How can a small protein grip a surface that is both charged and greasy? The target here, a YCII-related domain-containing protein from Gigasporaceae, presents a helix that mixes arginines with hydrophobic side chains, beside loops rich in aspartate. A binder must cover nonpolar surface without stranding charges that water would otherwise solvate. All structures and binding outcomes here are computed, and none has been measured.

The target: MLLLNKFASKPFLLNVLSTNRLSGAIASDHDDPDAGARRLSSRPEHVSRANKSRETGLIVTGGAILSDTKSEDATMVGSVLIMEADSEEEVRKYLDEDPYVINKVWAGYEVLGFKLAFKP

The starting 63-residue minibinder, our first lead: SITVTLDPSMKAEARLVARTHEERARRLRGSPRGRRYARDARKLRAALRRLDEGADEVVVTFS

Predicted starting complex, target first:
């Protein structure tokens, strides 16, 4: 077992390796008549923030949840993020500070544990 | 009302938003909300055409 308190001889690197976690975040879009406009107006800040978080490794992958698997008929209904954070508290803080939560693009979100079963 | 500046990097998402509005307009045909969705979808489609034609930015004012 490689736990934090046993990492004194390798303090920084072992602590970082032992604290990696995966979480799934599922967000639902607001569906009022202004929601799409808020999504488009908030998108530049949202994407910039997400790209920085992908560069740090906080966001592993993510995308839009669609209403249909056939792309010609699909509409956006939400978003999914797979995140590698030190705690659930860190995930919730990240989401609460996101432009899509602040500007009410996302009506709400759920945070779930996530276990990678297969590599792409 | 909400005003949005669209650029070419936003086209894919704007197409999905327009599609969402068109679907809602169809479900709500004959109502004030349905007409609002249809009007905003037409504005988005017009803006997308201008971006496809090479515009750097297009400003859209939603209802």
């Amino acid at each position: 077992m490689l736990l934090l308190n046993k990492f004194a001889s390798k303090p920084f690197l072992l602590n970082v390796l032992s604290t990696n976690r995966l979480s799934g975040a599922i967000a639902s879009d607001h569906d009022d008549p202004d929601a799409g406009a808020r999504r488009l107006s908030s998108r530049p800040e949202h994407v910039s923030r997400a790209n920085k978080s992908r560069e740090t490794g906080l966001i592993v992958t993510g995308g839009a949840i669609l209403s249909d698997t056939k792309s010609e008929d699909a509409t956006m209904v939400g978003s999914v993020l797979i995140m590698e954070a030190d705690s659930e508290e860190e995930v919730r803080k990240y989401l609460d500070e996101d432009p899509y939560v602040i500007n009410k693009v996302w009506a709400g979100y759920e945070v779930l544990g996530f276990k990678l079963a297969f590599k792409p | 009302s909400i005003t949005v500046t669209l650029d070419p990097s936003m086209k894919a998402e704007a197409r999905l938003v327009a599609r969402t509005h068109e679907e809602r307009a169809r479900r709500l045909r004959g109502s004030p909300r349905g007409r609002r969705y249809a009007r905003d979808a037409r504005k988005l489609r017009a803006a997308l055409r201008r971006l496809d034609e090479g515009a750097d930015e297009v400003v859209v004012t939603f209802s």

## Position 21

Binder His21 only grazes target Pro33 and Gly36. Does p.His21Leu hurt binding? Yes, the prediction is much worse, with no reliable pose. Such light contact hardly explains this, though the ring's shape or polarity may matter.

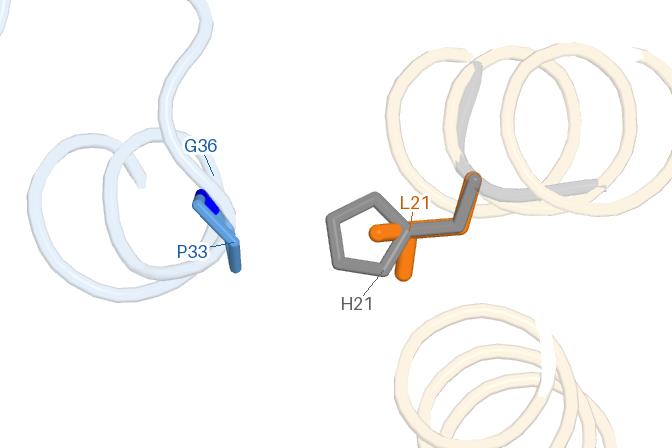
The p.His21Leu variant laid onto the lead's pose near target Pro33 and Gly36, with the old side chain gray, the new one orange and target residues blue. The close-ups each come from a single predicted structure, whose polar contacts are dashed; the text follows the consensus of the predictions, so the two can differ.

## Position 20

Binder Thr20 rests against target Thr75. Which binds more strongly, p.Thr20Arg or the current lead? The lead, by a wide predicted margin. The variant cannot be placed with confidence, perhaps because a long, charged side chain does not fit against this loop.

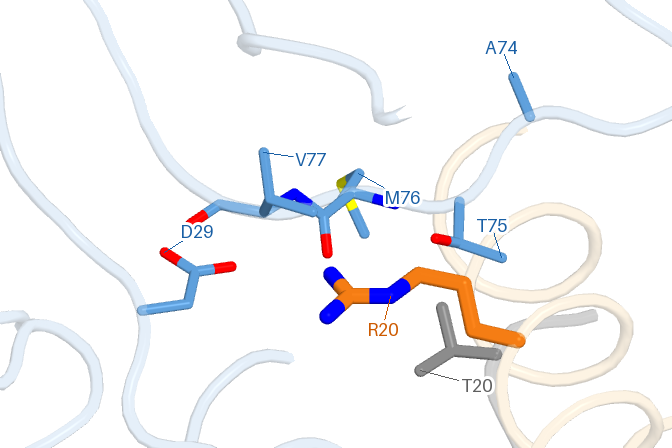
The p.Thr20Arg variant laid onto the lead's pose near target Ala74, Thr75 and Met76.

## Position 62

Binder Phe62, on the second strand, leans on target Ala37. If we make p.Phe62Gln, do we lose affinity? Yes, predicted affinity falls sharply, and no convincing complex emerges. An amide is probably a poor replacement for a ring that covers nonpolar surface and may also support the binder's fold.

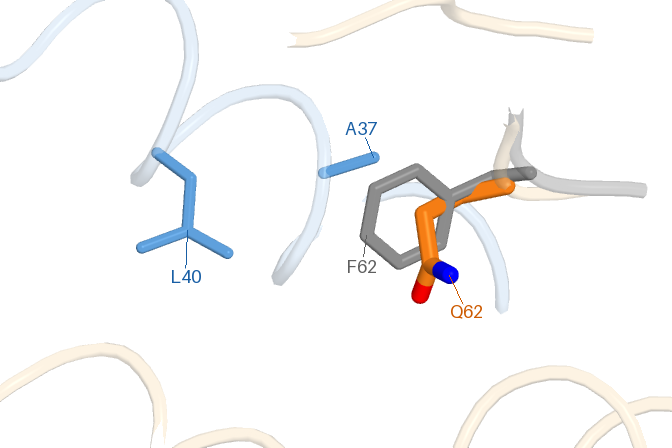
The p.Phe62Gln variant laid onto the lead's pose beside target Ala37 and Leu40.

## Positions 24 and 40

Binder Arg24 lies against target Asp31 and hydrogen-bonds to its backbone, while binder Asp40 has no steady partner. Does p.Arg24Tyr/p.Asp40Gln reduce affinity? No, predicted affinity increases, and this variant becomes the current lead.

Tyr24 still packs on Asp31, Gln40 hydrogen-bonds to target Asp34, and binder Thr20 gains a bond to the backbone of target Met76. Replacing an acid near Asp34 with a neutral donor plausibly helps, but we cannot divide the credit between the edits.

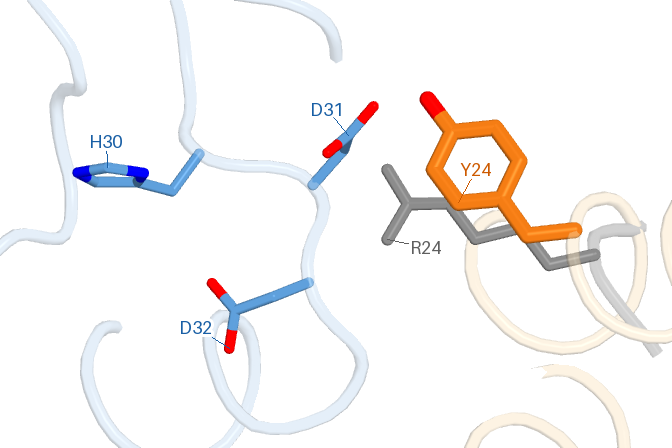
The p.Arg24Tyr edit beside target His30, Asp31 and Asp32.

## Positions 2 and 16

Binder Ile2 touches target Ala37 and Arg38, and binder Leu16 touches target Leu66 and Met76. Will p.Ile2Leu/p.Leu16Glu let the binder engage more strongly? No, less strongly, in the prediction.

Leu2 keeps the old contacts and adds target Ser41. Glu16 leaves Leu66 for target Thr75 and the Met76 backbone, while binder Arg19 loses target Glu72 and Asp73. Charge at a greasy spot may be the cost, though either edit could contribute.

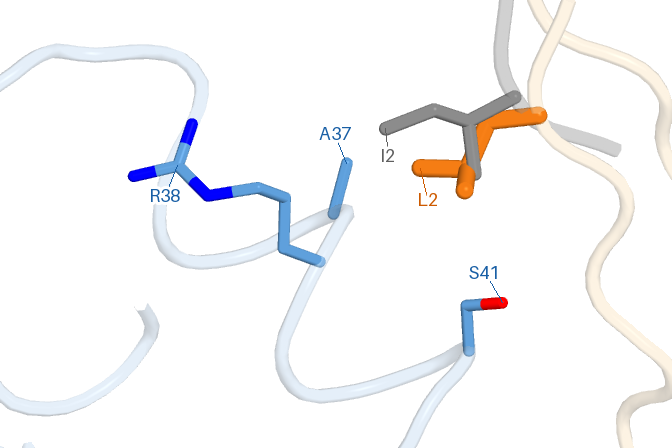
The p.Ile2Leu edit beside target Ala37, Arg38 and Ser41.

## Position 14

Binder Ala14, in the first helix, sits against target Leu40. Does p.Ala14Asp hurt binding? No, it helps greatly in the prediction, and we carry it forward in the current lead.

Asp14 forms a salt bridge with target Arg43, which binder Glu13 also pairs with. Binder Phe62 now reaches Leu40, as binder Leu6 and Met10 let go of it. The likely lesson is that a charge can pay its way beside nonpolar surface when an opposite charge is within reach.

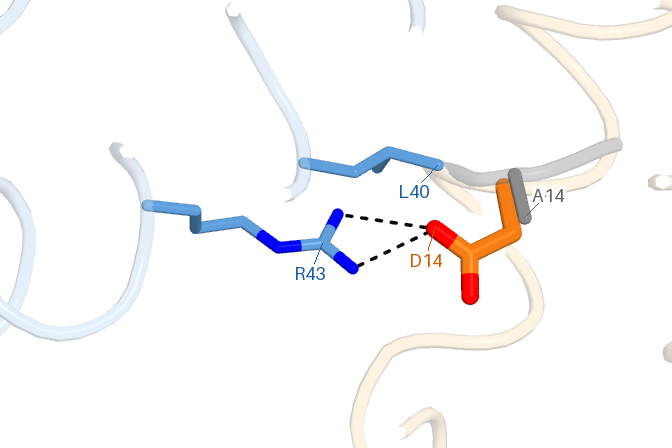
The p.Ala14Asp edit beside target Leu40 and Arg43.

## Positions 17 and 21

Binder Val17 brushes target Gly36, Arg39 and Met76, and binder His21 now packs on target Pro33 and hydrogen-bonds to its backbone. How does p.Val17Trp/p.His21Met rank against the current lead? The lead is predicted to bind far more strongly.

Trp17 reaches target Asp29, Gly36 and Met76, but Met21 has no stable contact. Like leucine earlier, methionine cannot supply histidine's hydrogen bond, although tryptophan's bulk may share the blame.

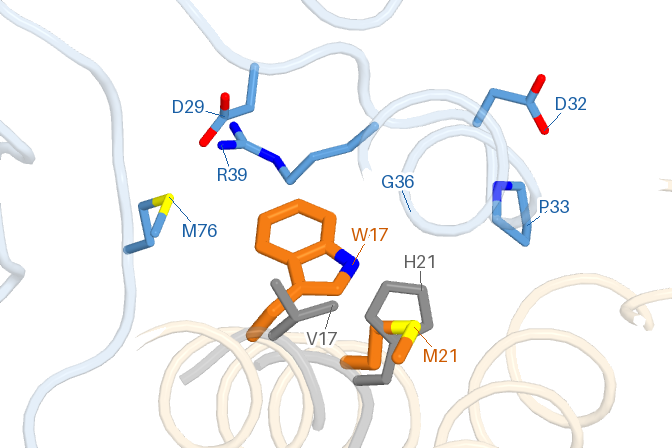
The p.Val17Trp/p.His21Met edits among target Asp29, Pro33, Gly36 and Met76.

## Positions 2 and 24

Binder Ile2 lies on target Ala37 and Arg38, and binder Tyr24 on target Asp31. If we make p.Ile2Asp/p.Tyr24Arg, do we lose affinity? Yes, computed affinity falls.

Arg24 still touches Asp31, but Asp2 holds on to nothing, despite the nearby arginine. Lost hydrophobic packing is a plausible cause, though the two edits are not separated.

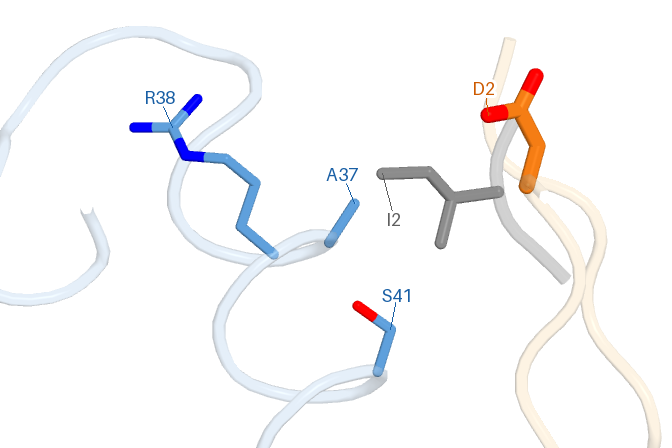
The p.Ile2Asp edit beside target Ala37, Arg38 and Ser41.

## Positions 16 and 23

Binder Leu16 meets target Leu66, and binder Glu23 meets target Thr75. Does p.Leu16Val/p.Glu23Gln reduce affinity? Yes, modelled affinity decreases.

Val16 touches target Thr75 and Met76 instead, while Gln23 keeps Thr75 and bonds to the backbone of target Asp73. Valine may be too short to reach Leu66, but the lost charge at position 23 could matter too.

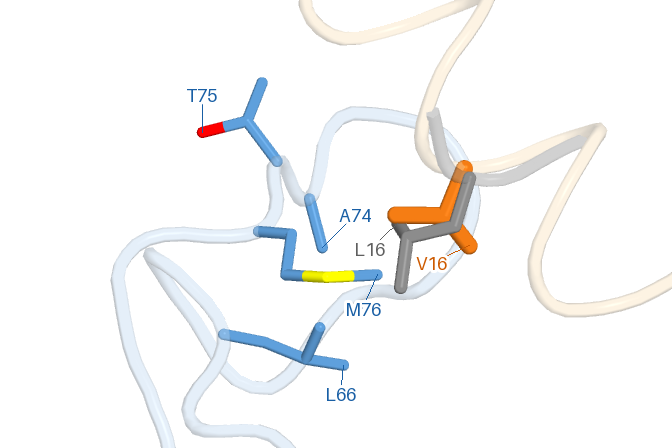
The p.Leu16Val edit near target Leu66, Thr75 and Met76.

## Positions 4 and 10

Binder Val4 covers target Leu40 and Ser41, and binder Met10 lies along target Arg43. Will p.Val4Lys/p.Met10Trp let the binder engage more strongly? No, the prediction is much weaker.

Lys4 keeps only Leu40, Trp10 touches Arg43 and target Val47, and binder Leu44 slips off Leu40. A positive charge may be unwelcome on this arginine-rich helix, or the large ring may disturb the fit.

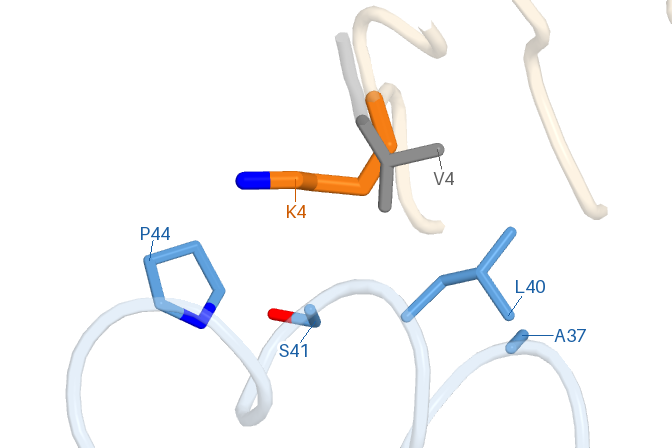
The p.Val4Lys edit near target Ala37, Leu40 and Ser41.

## Positions 13 and 14

Binder Glu13 and Asp14 both form salt bridges with target Arg43. Does p.Glu13Tyr/p.Asp14Trp hurt binding? Yes, predicted binding suffers badly, and no dependable pose remains. The swap removes the acids and adds considerable bulk, and either could explain the loss.

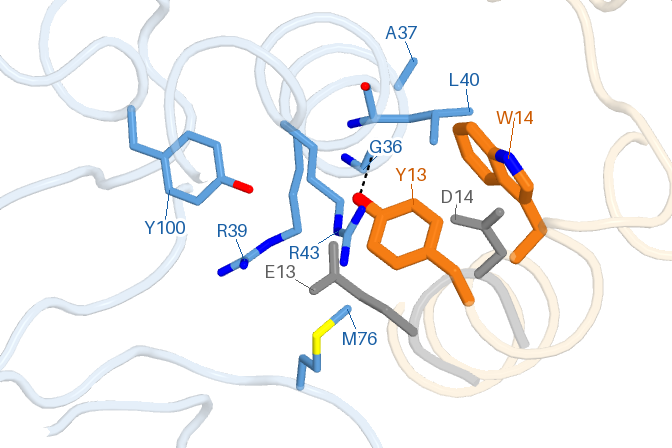
The p.Glu13Tyr/p.Asp14Trp variant near target Arg39, Leu40 and Arg43.

## Position 16

Binder Leu16 rests on target Leu66. Which binds more strongly, p.Leu16Arg or the current lead? The lead is computed to be far stronger.

Arg16 touches both Leu66 and target Met76, while binder Arg19 stops packing on target Glu72. Touching more is evidently not enough, and this nonpolar patch probably offers a charge little compensation for the water it loses.

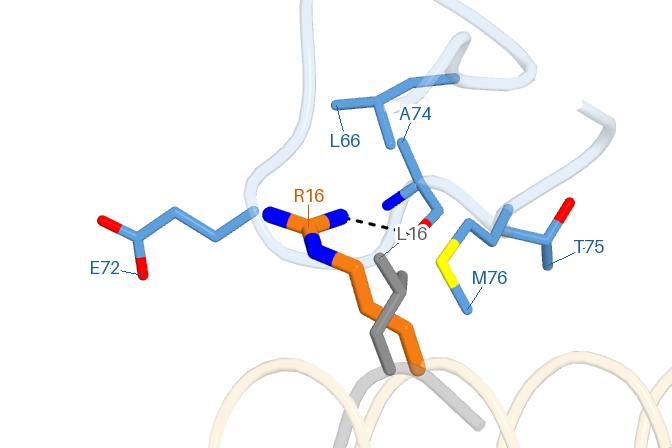
The p.Leu16Arg edit near target Leu66, Glu72 and Met76.

## Position 23

Binder Glu23 lies against target Thr75. If we make p.Glu23Ile, do we lose affinity? Yes, predicted affinity drops. Ile23 touches the same threonine, so the contacts do not explain the result. Glutamate may simply suit the binder's helix better.

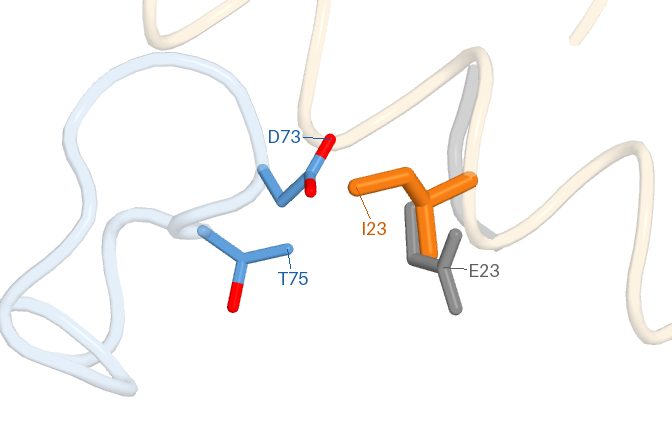
The p.Glu23Ile edit beside target Asp73 and Thr75.

## Positions 20 and 40

Binder Thr20 packs on target Thr75 and bonds to the backbone of target Met76, while binder Gln40 bonds to target Asp34. Does p.Thr20Asn/p.Gln40Arg reduce affinity? Yes, computed affinity decreases steeply, and the pose becomes uncertain. Together with the earlier arginine at position 20, this suggests a close fit for threonine, although Arg40 may also be responsible.

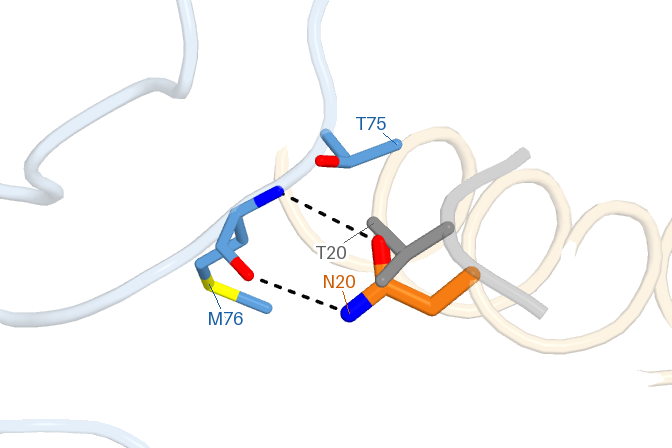
The p.Thr20Asn edit beside target Thr75 and Met76.

## Position 24

Binder Tyr24 leans on target Asp31. Will p.Tyr24Lys let the binder engage more strongly? No, about as strongly in the prediction, so the current lead stays.

Lys24 forms a salt bridge with Asp31, while binder Tyr37 rearranges its hydrogen bonds and binder His21 stops packing on target Pro33. The new ion pair may merely offset lost packing.

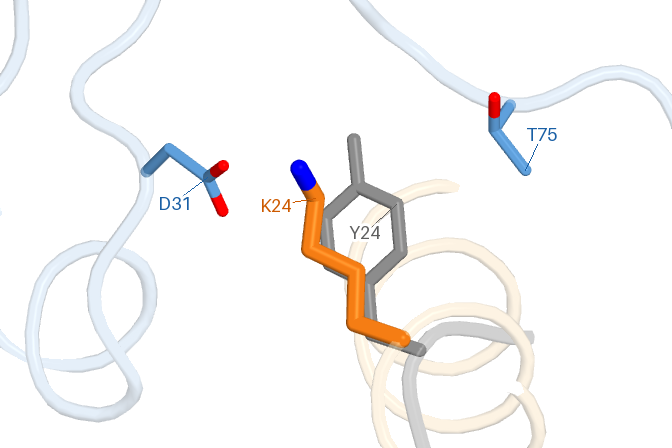
The p.Tyr24Lys edit near target Asp31 and Thr75.

## Positions 16 and 44

Binder Leu16 contacts target Leu66, and binder Leu44 contacts target Leu40. Does p.Leu16Ile/p.Leu44Thr hurt binding? No, predicted binding is essentially unchanged, and we keep the current lead.

Ile16 touches Leu66 and target Met76, while Thr44 has no lasting contact. Isoleucine probably preserves the necessary size and greasiness, but the binder adopts a different pose, so that reading is tentative.

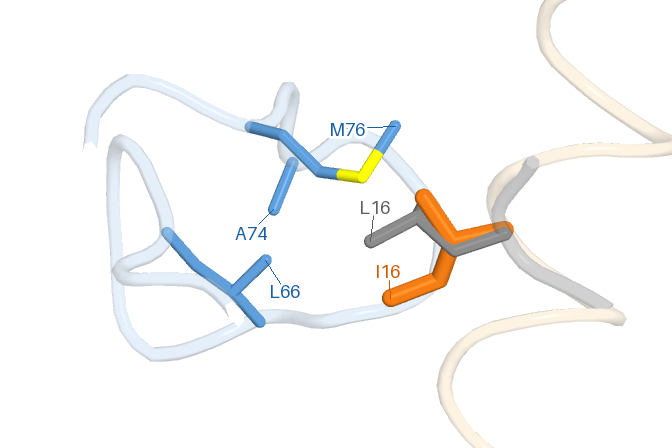
The p.Leu16Ile edit near target Leu66, Ala74 and Met76, with the old binder laid onto the new pose.

## What the target asks of a binder

The best design carries p.Ala14Asp/p.Arg24Tyr/p.Asp40Gln. It has a confidently modelled interface and is predicted to bind far better than the start.

Its sequence: SITVTLDPSMKAEDRLVARTHEEYARRLRGSPRGRRYARQARKLRAALRRLDEGADEVVVTFS

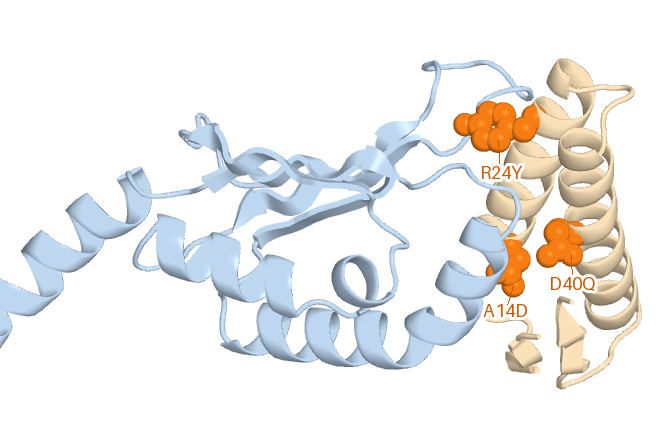
The final complex, with the target pale blue, the binder pale orange and the side chains that differ from the start as orange spheres.

Along the target's helix, the predictions favor acids at binder positions 13 and 14 facing Arg43, with Asp14 the clearest single gain. They also favor nonpolar side chains at binder positions 2, 4 and 62 over the stretch from Ala37 to Ser41, though only Phe62 was tested alone.

Against the target's loops, they favor binder Thr20 and His21, which combine packing with hydrogen bonds to the backbone, and glutamate over isoleucine at position 23. Binder position 24 accepts tyrosine or lysine beside target Asp31. Glutamine at binder position 40 appears to suit target Asp34, with evidence only from paired edits. Binder position 16 seems to need a leucine-sized hydrophobic group against target Leu66.

The predictions argue against charge at binder positions 2, 4 and 16, against replacing Thr20, His21 or Phe62 with the residues tried, and against crowding the first helix with large aromatic rings at positions 13, 14 and 17.